Student: How can a nanobody grip a mostly helical surface where acidic side chains surround exposed aromatic rings? The target is a DUF1492 domain-containing protein.

Target sequence: MTTKEYLGQISRLNRMINNKLTEIAQLKDMAASISAPQNGERVQTTPNFDKIGTKYAKIDEMERKIDGMVDELVDKKEKIIQQIDSMEDENTYNILFARYIEKKTFEVIATEMKYSWRQVVRLHGTALKQFEKKYGEVYLNQ

Starting nanobody: QVQLQESGGGLVQPGGSLRLSCAASGTISNIYSLGWYRQAPGKERELVASINIFGSTYYAESVEGRFTISRDNVKNTLYLQMNSLKPEDTAMYYCRDRPYGSWGQGTQVTVSS

Modelled complex:
């Protein structure tokens, strides 16, 4: 994949993580509705307790599986962010951080860095080349 | 906006050690990257070390193995432990919230016999 596509994965990973966190929230709502307060513990039948326990076990298993997927996605995102953080050139770090981590437009970046829009575009091109020189072996042949 | 103030510089002999501190006016636990920079006379400011929100560190080749960056999120303080100091490490040292933090006044480190 290209350098731009590799760095663009941060946005995709963020979206996937948010979707998985939404799934976890829905599972917690389901678990909370099972745990709704009951007045006393005098209403007991063996089939009812077995079904409640089975539903809790299924929800818990699904939550743990999704937590594991979230951890893997976060690890992938952290690796790319660490690679950006390792860039020594100040303009390169600032451009890549603003563009790919914060998802800012070149117009916003130009305003905040006090550069012209044209200069930001040039700096972005330079930043991609510097990143590729340092990390291109990680992704270019994929 | 968190404000950062450098301290701990001084005069030290070659081979000596110093520990720089960077005291924050507020919480640093949510800052994506914190860095130590240095500027020698007549040189441009350069990144020496950084530590990101995940605890991962980066070191310039010239200081790797000799310097250690760390942070204490309870005290809101960033540290730079500098060992085996060389005359070439003589510079004004700055800490900074990356990428948007302001530059402070810095702390002078002078390595001389």
């Amino acid at each position: 994949m290209t350098t731009k596509e590799y760095l663009g994965q941060i946005s995709r990973l963020n979206r996937m993580i948010n979707n998985k966190l939404t799934e976890i929230a829905q599972l917690k709502d389901m678990a909370a509705s099972i745990s709704a307060p009951q007045n006393g513990e005098r209403v007991q039948t063996t089939p009812n307790f077995d079904k409640i326990g089975t539903k809790y076990a299924k929800i818990d298993e699904m939550e743990r599986k999704i937590d594991g997927m979230v951890d893997e996605l976060v690890d992938k995102k952290e690796k790319i962010i660490q690679q950006i953080d390792s860039m020594e050139d100040e303009n390169t770090y600032n451009i890549l951080f603003a563009r790919y981590i914060e998802k800012k437009t070149f117009e916003v970046i130009a305003t905040e860095m006090k550069y012209s829009w044209r200069q930001v575009v040039r700096l972005h091109g330079t930043a991609l080349k510097q990143f590729e020189k340092k990390y291109g072996e990680v992704y270019l042949n994929q | 906006q968190v404000q950062l103030q450098e301290s701990g510089g001084g005069l030290v002999q070659p081979g000596g050690s110093l520990r720089l501190s960077c005291a924050a006016s507020g919480t640093i636990s949510n800052i994506y990257s914190l860095g130590w920079y240095r500027q020698a006379p007549g040189k441009e400011r350069e990144l020496v070390a950084s530590i990101n929100i995940f605890g991962s560190t980066y070191y310039a080749e010239s200081v790797e193995g000799r310097f250690t960056i760390s942070r204490d999120n309870v005290k809101n303080t960033l540290y730079l432990q500098m060992n085996s100091l060389k005359p070439e490490d003589t510079a004004m040292y700055y800490c900074r919230d990356r990428p948007y933090g302001s530059w402070g006044q810095g702390t002078q480190v002078t390595v001389s016999s």

Tutor: Covering rings displaces water, but carboxylates that lose water need new partners. All structures and binding outcomes here come from computation, not experiment. Numbering is sequential along each chain and follows no antibody scheme.

Student: Binder Ser33 and Asn52 hydrogen-bond to target Asp85 and Gln82, respectively. Binder Arg98 pairs with target Asp85, bonds to the Asp85 and Met87 backbone, and rests against Tyr93. What does p.Ser33Leu/p.Asn52Glu/p.Arg98Trp do?

Tutor: It is predicted to impair binding severely. No reliable pose emerges, but lost polar bonds and an added acid near an acidic surface are plausible causes.

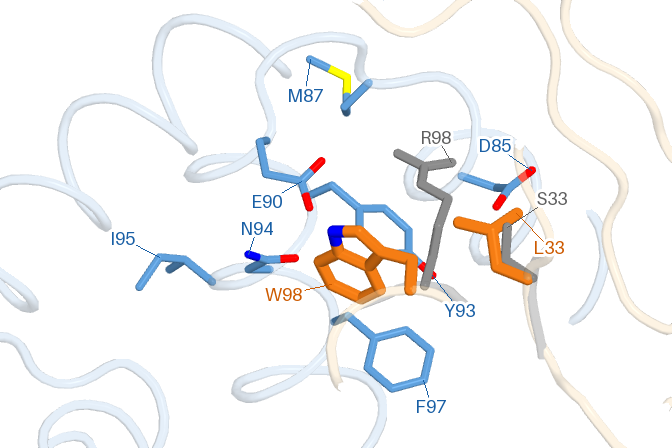
Edits p.Arg98Trp/p.Ser33Leu overlaid on the earlier pose, with old side chains gray, new ones orange, and target residues including Asp85 and Tyr93 blue. These views use one predicted model apiece and draw its polar contacts as dashes; the discussion ignores those that don't recur across predictions.

Student: Binder Pro99 touches target Tyr93, Asn94 and Phe97, while binder Tyr100 hydrogen-bonds to target Glu102 and Lys104. What about p.Pro99Arg/p.Tyr100Ser?

Tutor: Predicted binding is about unchanged, so the start remains the working design. Arg99 keeps the ring contacts, bonds to Asn94 and pairs with Glu102, though near positive Lys104. Ser100 makes no lasting contact, and binder Phe54 leaves target Ile81. Gains and losses may cancel.

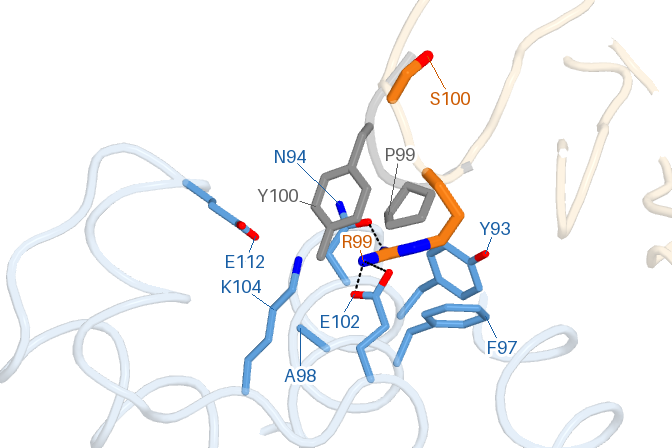
Edits p.Pro99Arg/p.Tyr100Ser beside target Phe97, Glu102 and Lys104.

Student: And p.Arg98Lys/p.Pro99Ser, replacing two residues that lean on target Tyr93?

Tutor: This variant is a much poorer predicted binder, with no dependable pose. Lysine keeps the charge, so arginine's hydrogen-bonding geometry, proline's rigidity or both may matter.

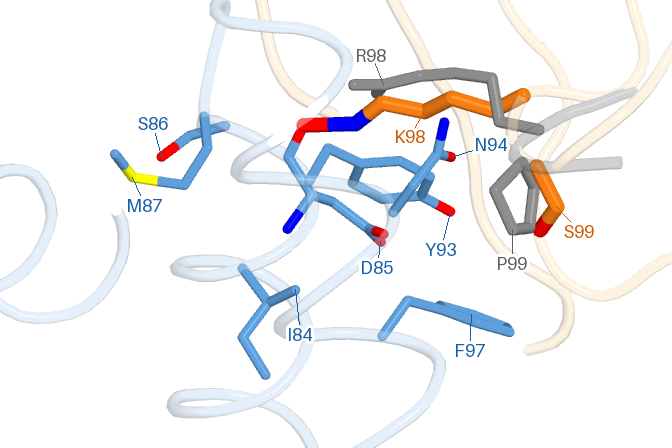
Edits p.Arg98Lys/p.Pro99Ser near target Asp85, Tyr93 and Phe97.

Student: Binder Ser56, like Asn52, meets target Gln82, and binder Ser33 meets target Asp85. How does p.Ser33Lys/p.Asn52Ala/p.Ser56Lys fare?

Tutor: It is predicted to destabilize the complex greatly. Its contacts are uncertain, but extra positive charge apparently cannot replace short, well-placed polar groups here.

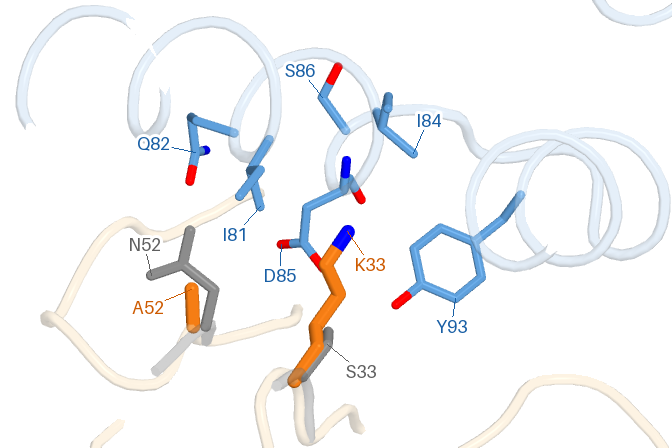
Edits p.Ser33Lys/p.Asn52Ala overlaid on the earlier pose near target Gln82 and Asp85.

Student: Binder Tyr32 lies against target Phe97; binder Tyr58 touches target Ser86 and bonds to Glu88. What follows from p.Tyr32Ser/p.Tyr58Ile?

Tutor: The modelled interface deteriorates. Losing aromatic surface could be responsible, though no trustworthy pose confirms that.

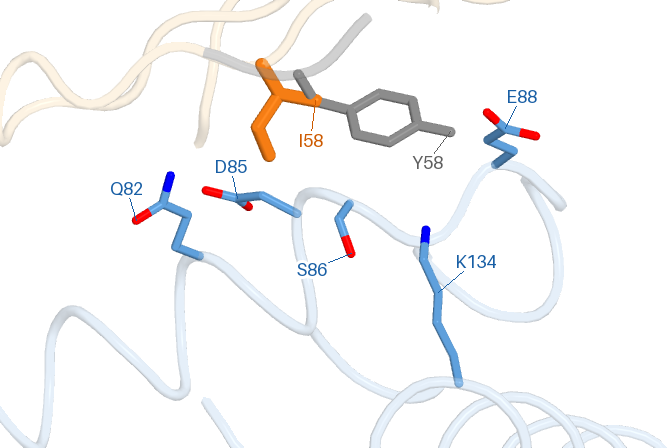
Edit p.Tyr58Ile with target Ser86 and Glu88.

Student: Binder Arg96 forms a salt bridge with target Glu90, as binder Arg98 does with target Asp85. What about p.Arg96Pro/p.Arg98Phe?

Tutor: It is a far poorer predicted binder, and its placement is unresolved. Neither replacement can pair with an acid, and proline may also distort the loop.

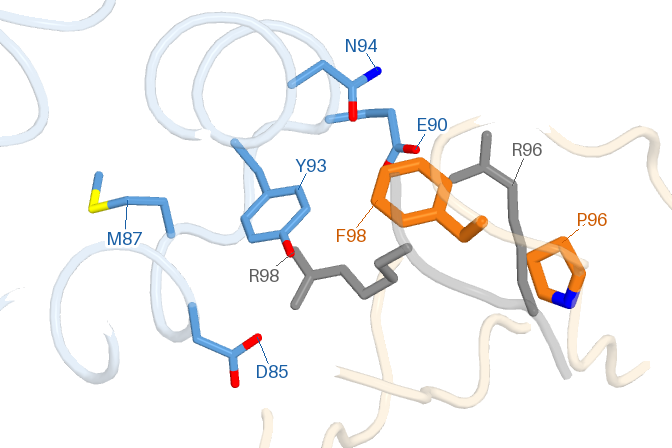
Edits p.Arg96Pro/p.Arg98Phe overlaid on the earlier pose near target Asp85 and Glu90.

Student: Binder Ile28 has no lasting target contact, while Tyr32 and Pro99 share target Phe97. What does p.Ile28Leu/p.Tyr32Phe/p.Pro99Gly do?

Tutor: It is predicted to impair binding. Glycine might loosen CDR3, but without a reliable pose or separate edits, the cause stays open.

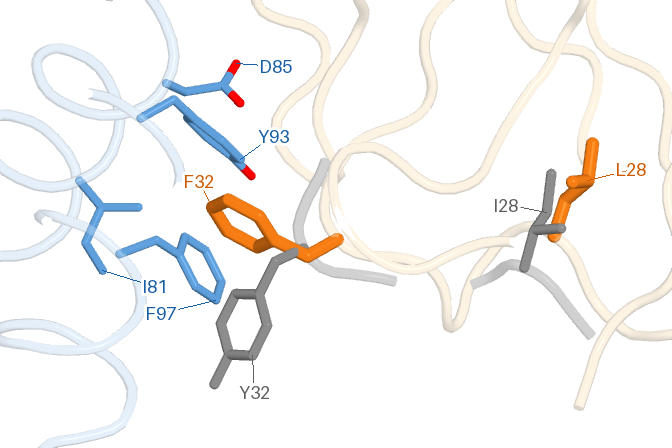
Edits p.Tyr32Phe/p.Ile28Leu with target Ile81 and Phe97.

Student: Binder Ser50 hydrogen-bonds to target Asp85. What if it changes along with partners of target Phe97 and Gln82, in p.Tyr32Gly/p.Ser50Leu/p.Asn52Asp?

Tutor: The modelled interface deteriorates sharply, leaving no clear pose. Removing a ring and a hydroxyl while adding negative charge may all contribute.

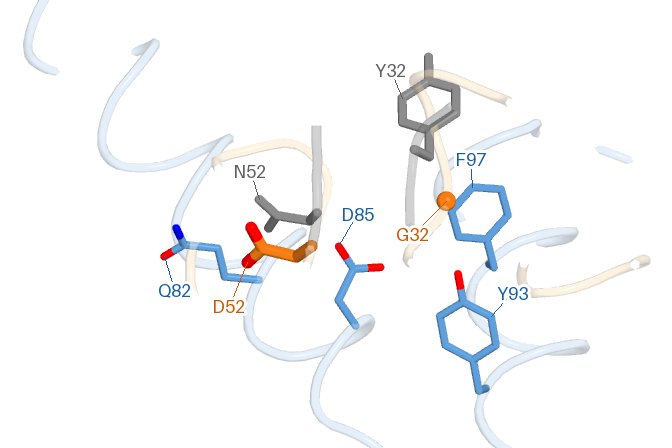
Edits p.Tyr32Gly/p.Asn52Asp near target Gln82, Asp85 and Phe97.

Student: And p.Asn52Thr/p.Arg98Leu/p.Tyr100His, where the old residues bond to target Gln82, Asp85 and Glu102, respectively?

Tutor: It is predicted to destabilize the complex severely. The new contacts cannot be assigned, but leucine's inability to reproduce arginine's polar bonds is one likely cost.

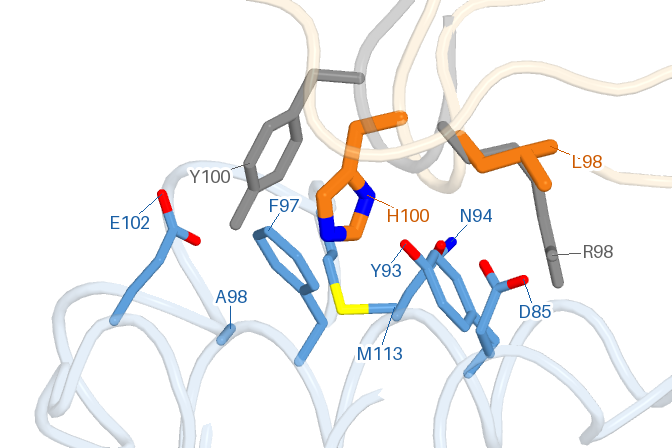
Edits p.Tyr100His/p.Arg98Leu overlaid on the earlier pose near target Asp85, Tyr93 and Glu102.

Student: What about p.Ser56Asn/p.Pro99Arg? The serine touches target Gln82, and the proline target Tyr93, Asn94 and Phe97.

Tutor: This is a better predicted binder and becomes the working design. Asn56 still touches Gln82. Arg99 lies against both rings, bonds to Asn94 and bridges to target Glu102 and Glu112, despite nearby Lys104. Binder Tyr100 is retained, though it stops packing against Glu102. The salt bridges plausibly help, but neither edit is tested alone.

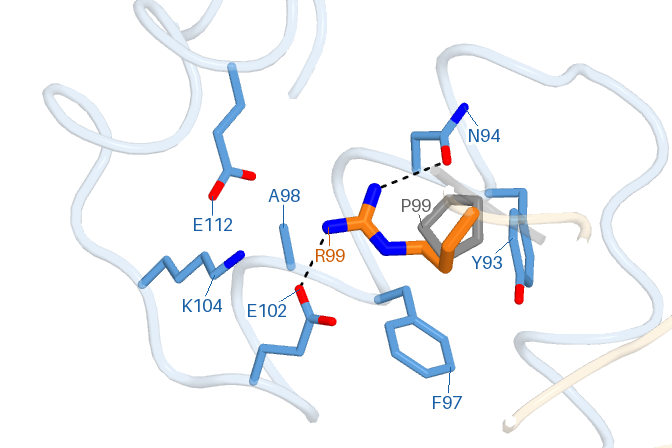
Edit p.Pro99Arg among target Tyr93, Phe97, Glu102 and Glu112.

Student: Now binder Tyr32 touches target Ile81 and Phe97, binder Ser33 only grazes target Asp85 and Tyr93, and binder Tyr58 still bonds to target Glu88. What does p.Tyr32His/p.Ser33Asn/p.Tyr58Asn do?

Tutor: It is predicted to improve binding, and all three edits are carried forward. His32 keeps Phe97 and hydrogen-bonds to Asp85. Asn33 settles against Asp85 and Tyr93, bonding to the latter. Asn58 retains target Ser86 but loses Glu88. The new CDR1 bonds may outweigh that loss.

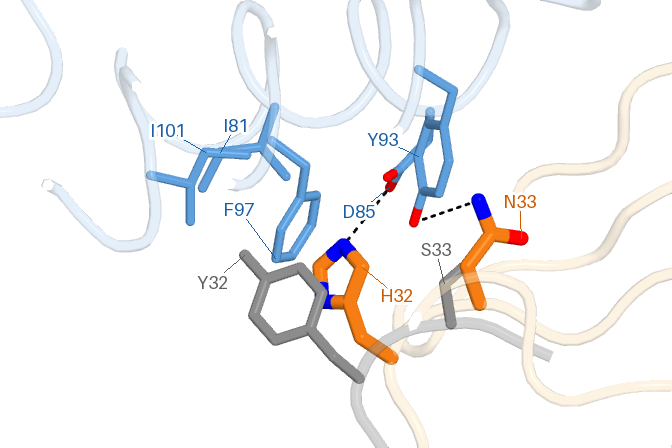
Edits p.Tyr32His/p.Ser33Asn beside target Asp85, Tyr93 and Phe97.

Student: Binder Phe54 touches target Glu78, while binder Arg96 and Arg99 pair with target glutamates. How does p.Phe54Tyr/p.Arg96Tyr/p.Arg99Ile compare?

Tutor: It is a much poorer predicted binder than the working design. No pose is dependable, but forfeiting the bridges to target Glu90, Glu102 and Glu112 probably hurts.

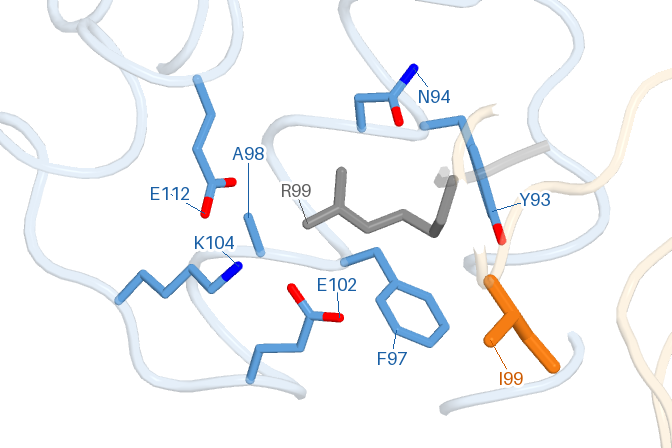
Edit p.Arg99Ile overlaid on the earlier pose near target Phe97, Glu102 and Glu112.

Student: Binder Arg98 now pairs with target Glu90 while still holding the target backbone, and binder Arg99 reaches target Glu102 and Glu112. What about p.Arg98Pro/p.Arg99Glu?

Tutor: It is predicted to impair binding greatly, with the pose unresolved. Proline cannot donate those backbone bonds, and glutamate would presumably repel the target's acids.

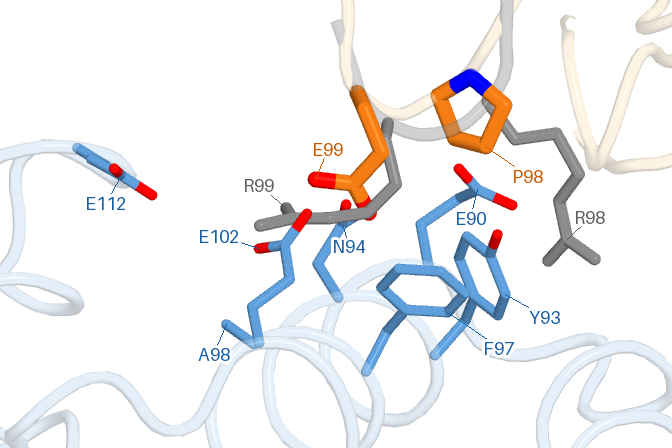
Edits p.Arg98Pro/p.Arg99Glu overlaid on the earlier pose near target Glu90, Glu102 and Glu112.

Student: Binder His32 and Asn33 bond to target Asp85 and Tyr93, and binder Asn58 touches target Ser86. What happens with p.His32Phe/p.Asn33Ser/p.Asn58Tyr?

Tutor: The modelled interface deteriorates. Tyr58 regains its bond to target Glu88, but Phe32 keeps only target Phe97, and Ser33 scarcely reaches its neighbours. This suggests the CDR1 bonds are worth more than the Glu88 contact.

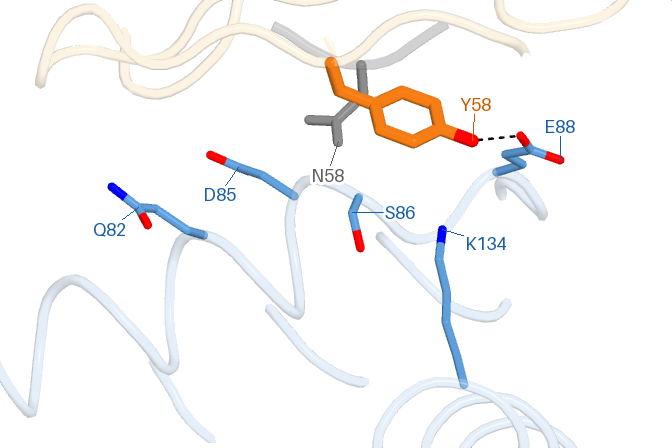
Edit p.Asn58Tyr beside target Ser86 and Glu88.

Student: And p.Asn58Pro/p.Tyr100His, replacing the neighbour of target Ser86 and the hydrogen-bond partner of target Glu102 and Lys104?

Tutor: It is predicted to destabilize the complex. Pro58 still touches Ser86, but His100 has no lasting contact. The shorter ring may not reach, although proline could carry its own cost.

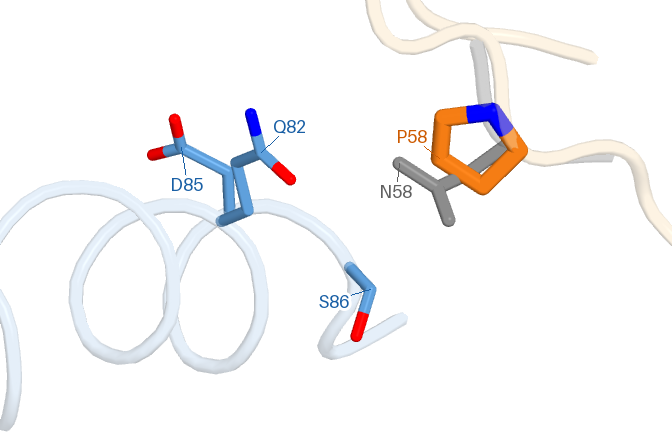
Edit p.Asn58Pro with target Gln82, Asp85 and Ser86.

Student: Binder Ser50 now just brushes target Asp85, while binder Arg98 and Arg99 engage target Tyr93 and nearby acids. What does p.Ser50Arg/p.Arg98Met/p.Arg99Val do?

Tutor: It is a far poorer predicted binder, and it sits differently. Arg50 pairs with target Asp75, Met98 touches target Val74 and Glu78, and the backbones of Met98 and Val99 bond to target Lys77. Losing both arginines probably releases the original site.

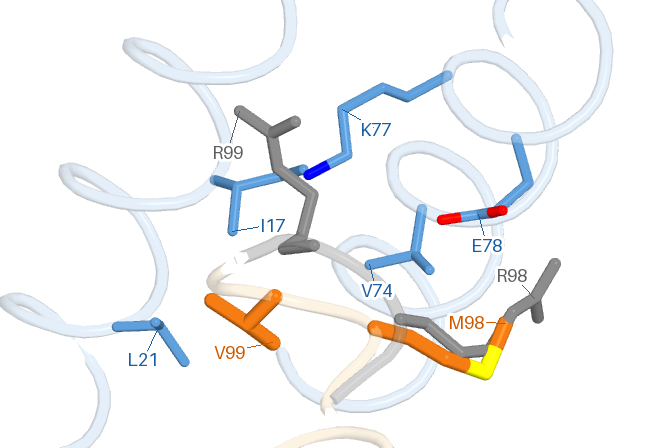
Edits p.Arg98Met/p.Arg99Val near target Val74, Lys77 and Glu78, with the old binder overlaid on the new pose.

Student: Which design comes out best overall?

Tutor: The one carrying p.Tyr32His/p.Ser33Asn/p.Ser56Asn/p.Tyr58Asn/p.Pro99Arg. It is a far better predicted binder than the start, with moderate confidence in its modelled interface.

Final sequence: QVQLQESGGGLVQPGGSLRLSCAASGTISNIHNLGWYRQAPGKERELVASINIFGNTNYAESVEGRFTISRDNVKNTLYLQMNSLKPEDTAMYYCRDRRYGSWGQGTQVTVSS

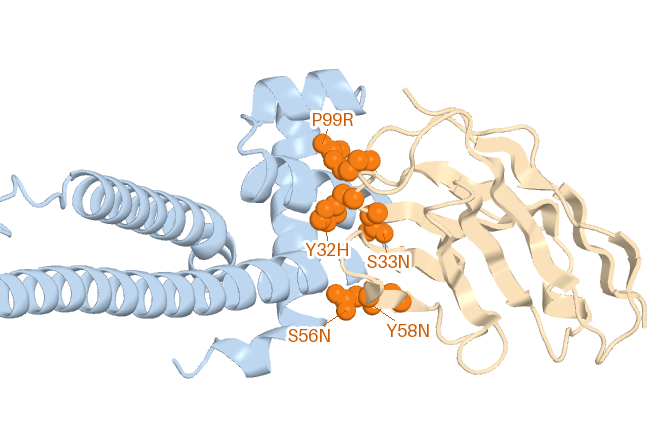
The whole final complex, with the target pale blue, the binder pale orange and side chains that differ from the start as orange spheres.

Student: So what does this target want from a binder?

Tutor: The predictions favor arginines in CDR3. Binder Arg96 and Arg98 pair with target Glu90, and Arg98 also holds the target backbone at Asp85 and Met87. Binder Arg99 lies across target Tyr93 and Phe97 to reach Glu102 and Glu112, while binder Tyr100 bonds to target Glu102 and Lys104.

Around target Asp85 and Tyr93, they favor modest polar side chains: binder His32, Asn33 and Asn52. Framework Tyr37 adds a bond to target Glu90, and binder Phe54, Asn56 and Asn58 supply packing.

They disfavor replacing those arginines or Tyr100, adding acids at binder positions 52 or 99, and putting leucine or long cationic chains at 33 or 50. Because the edits come in groups, these preferences are inferences, but positive charge appears useful only where its shape and reach suit the target.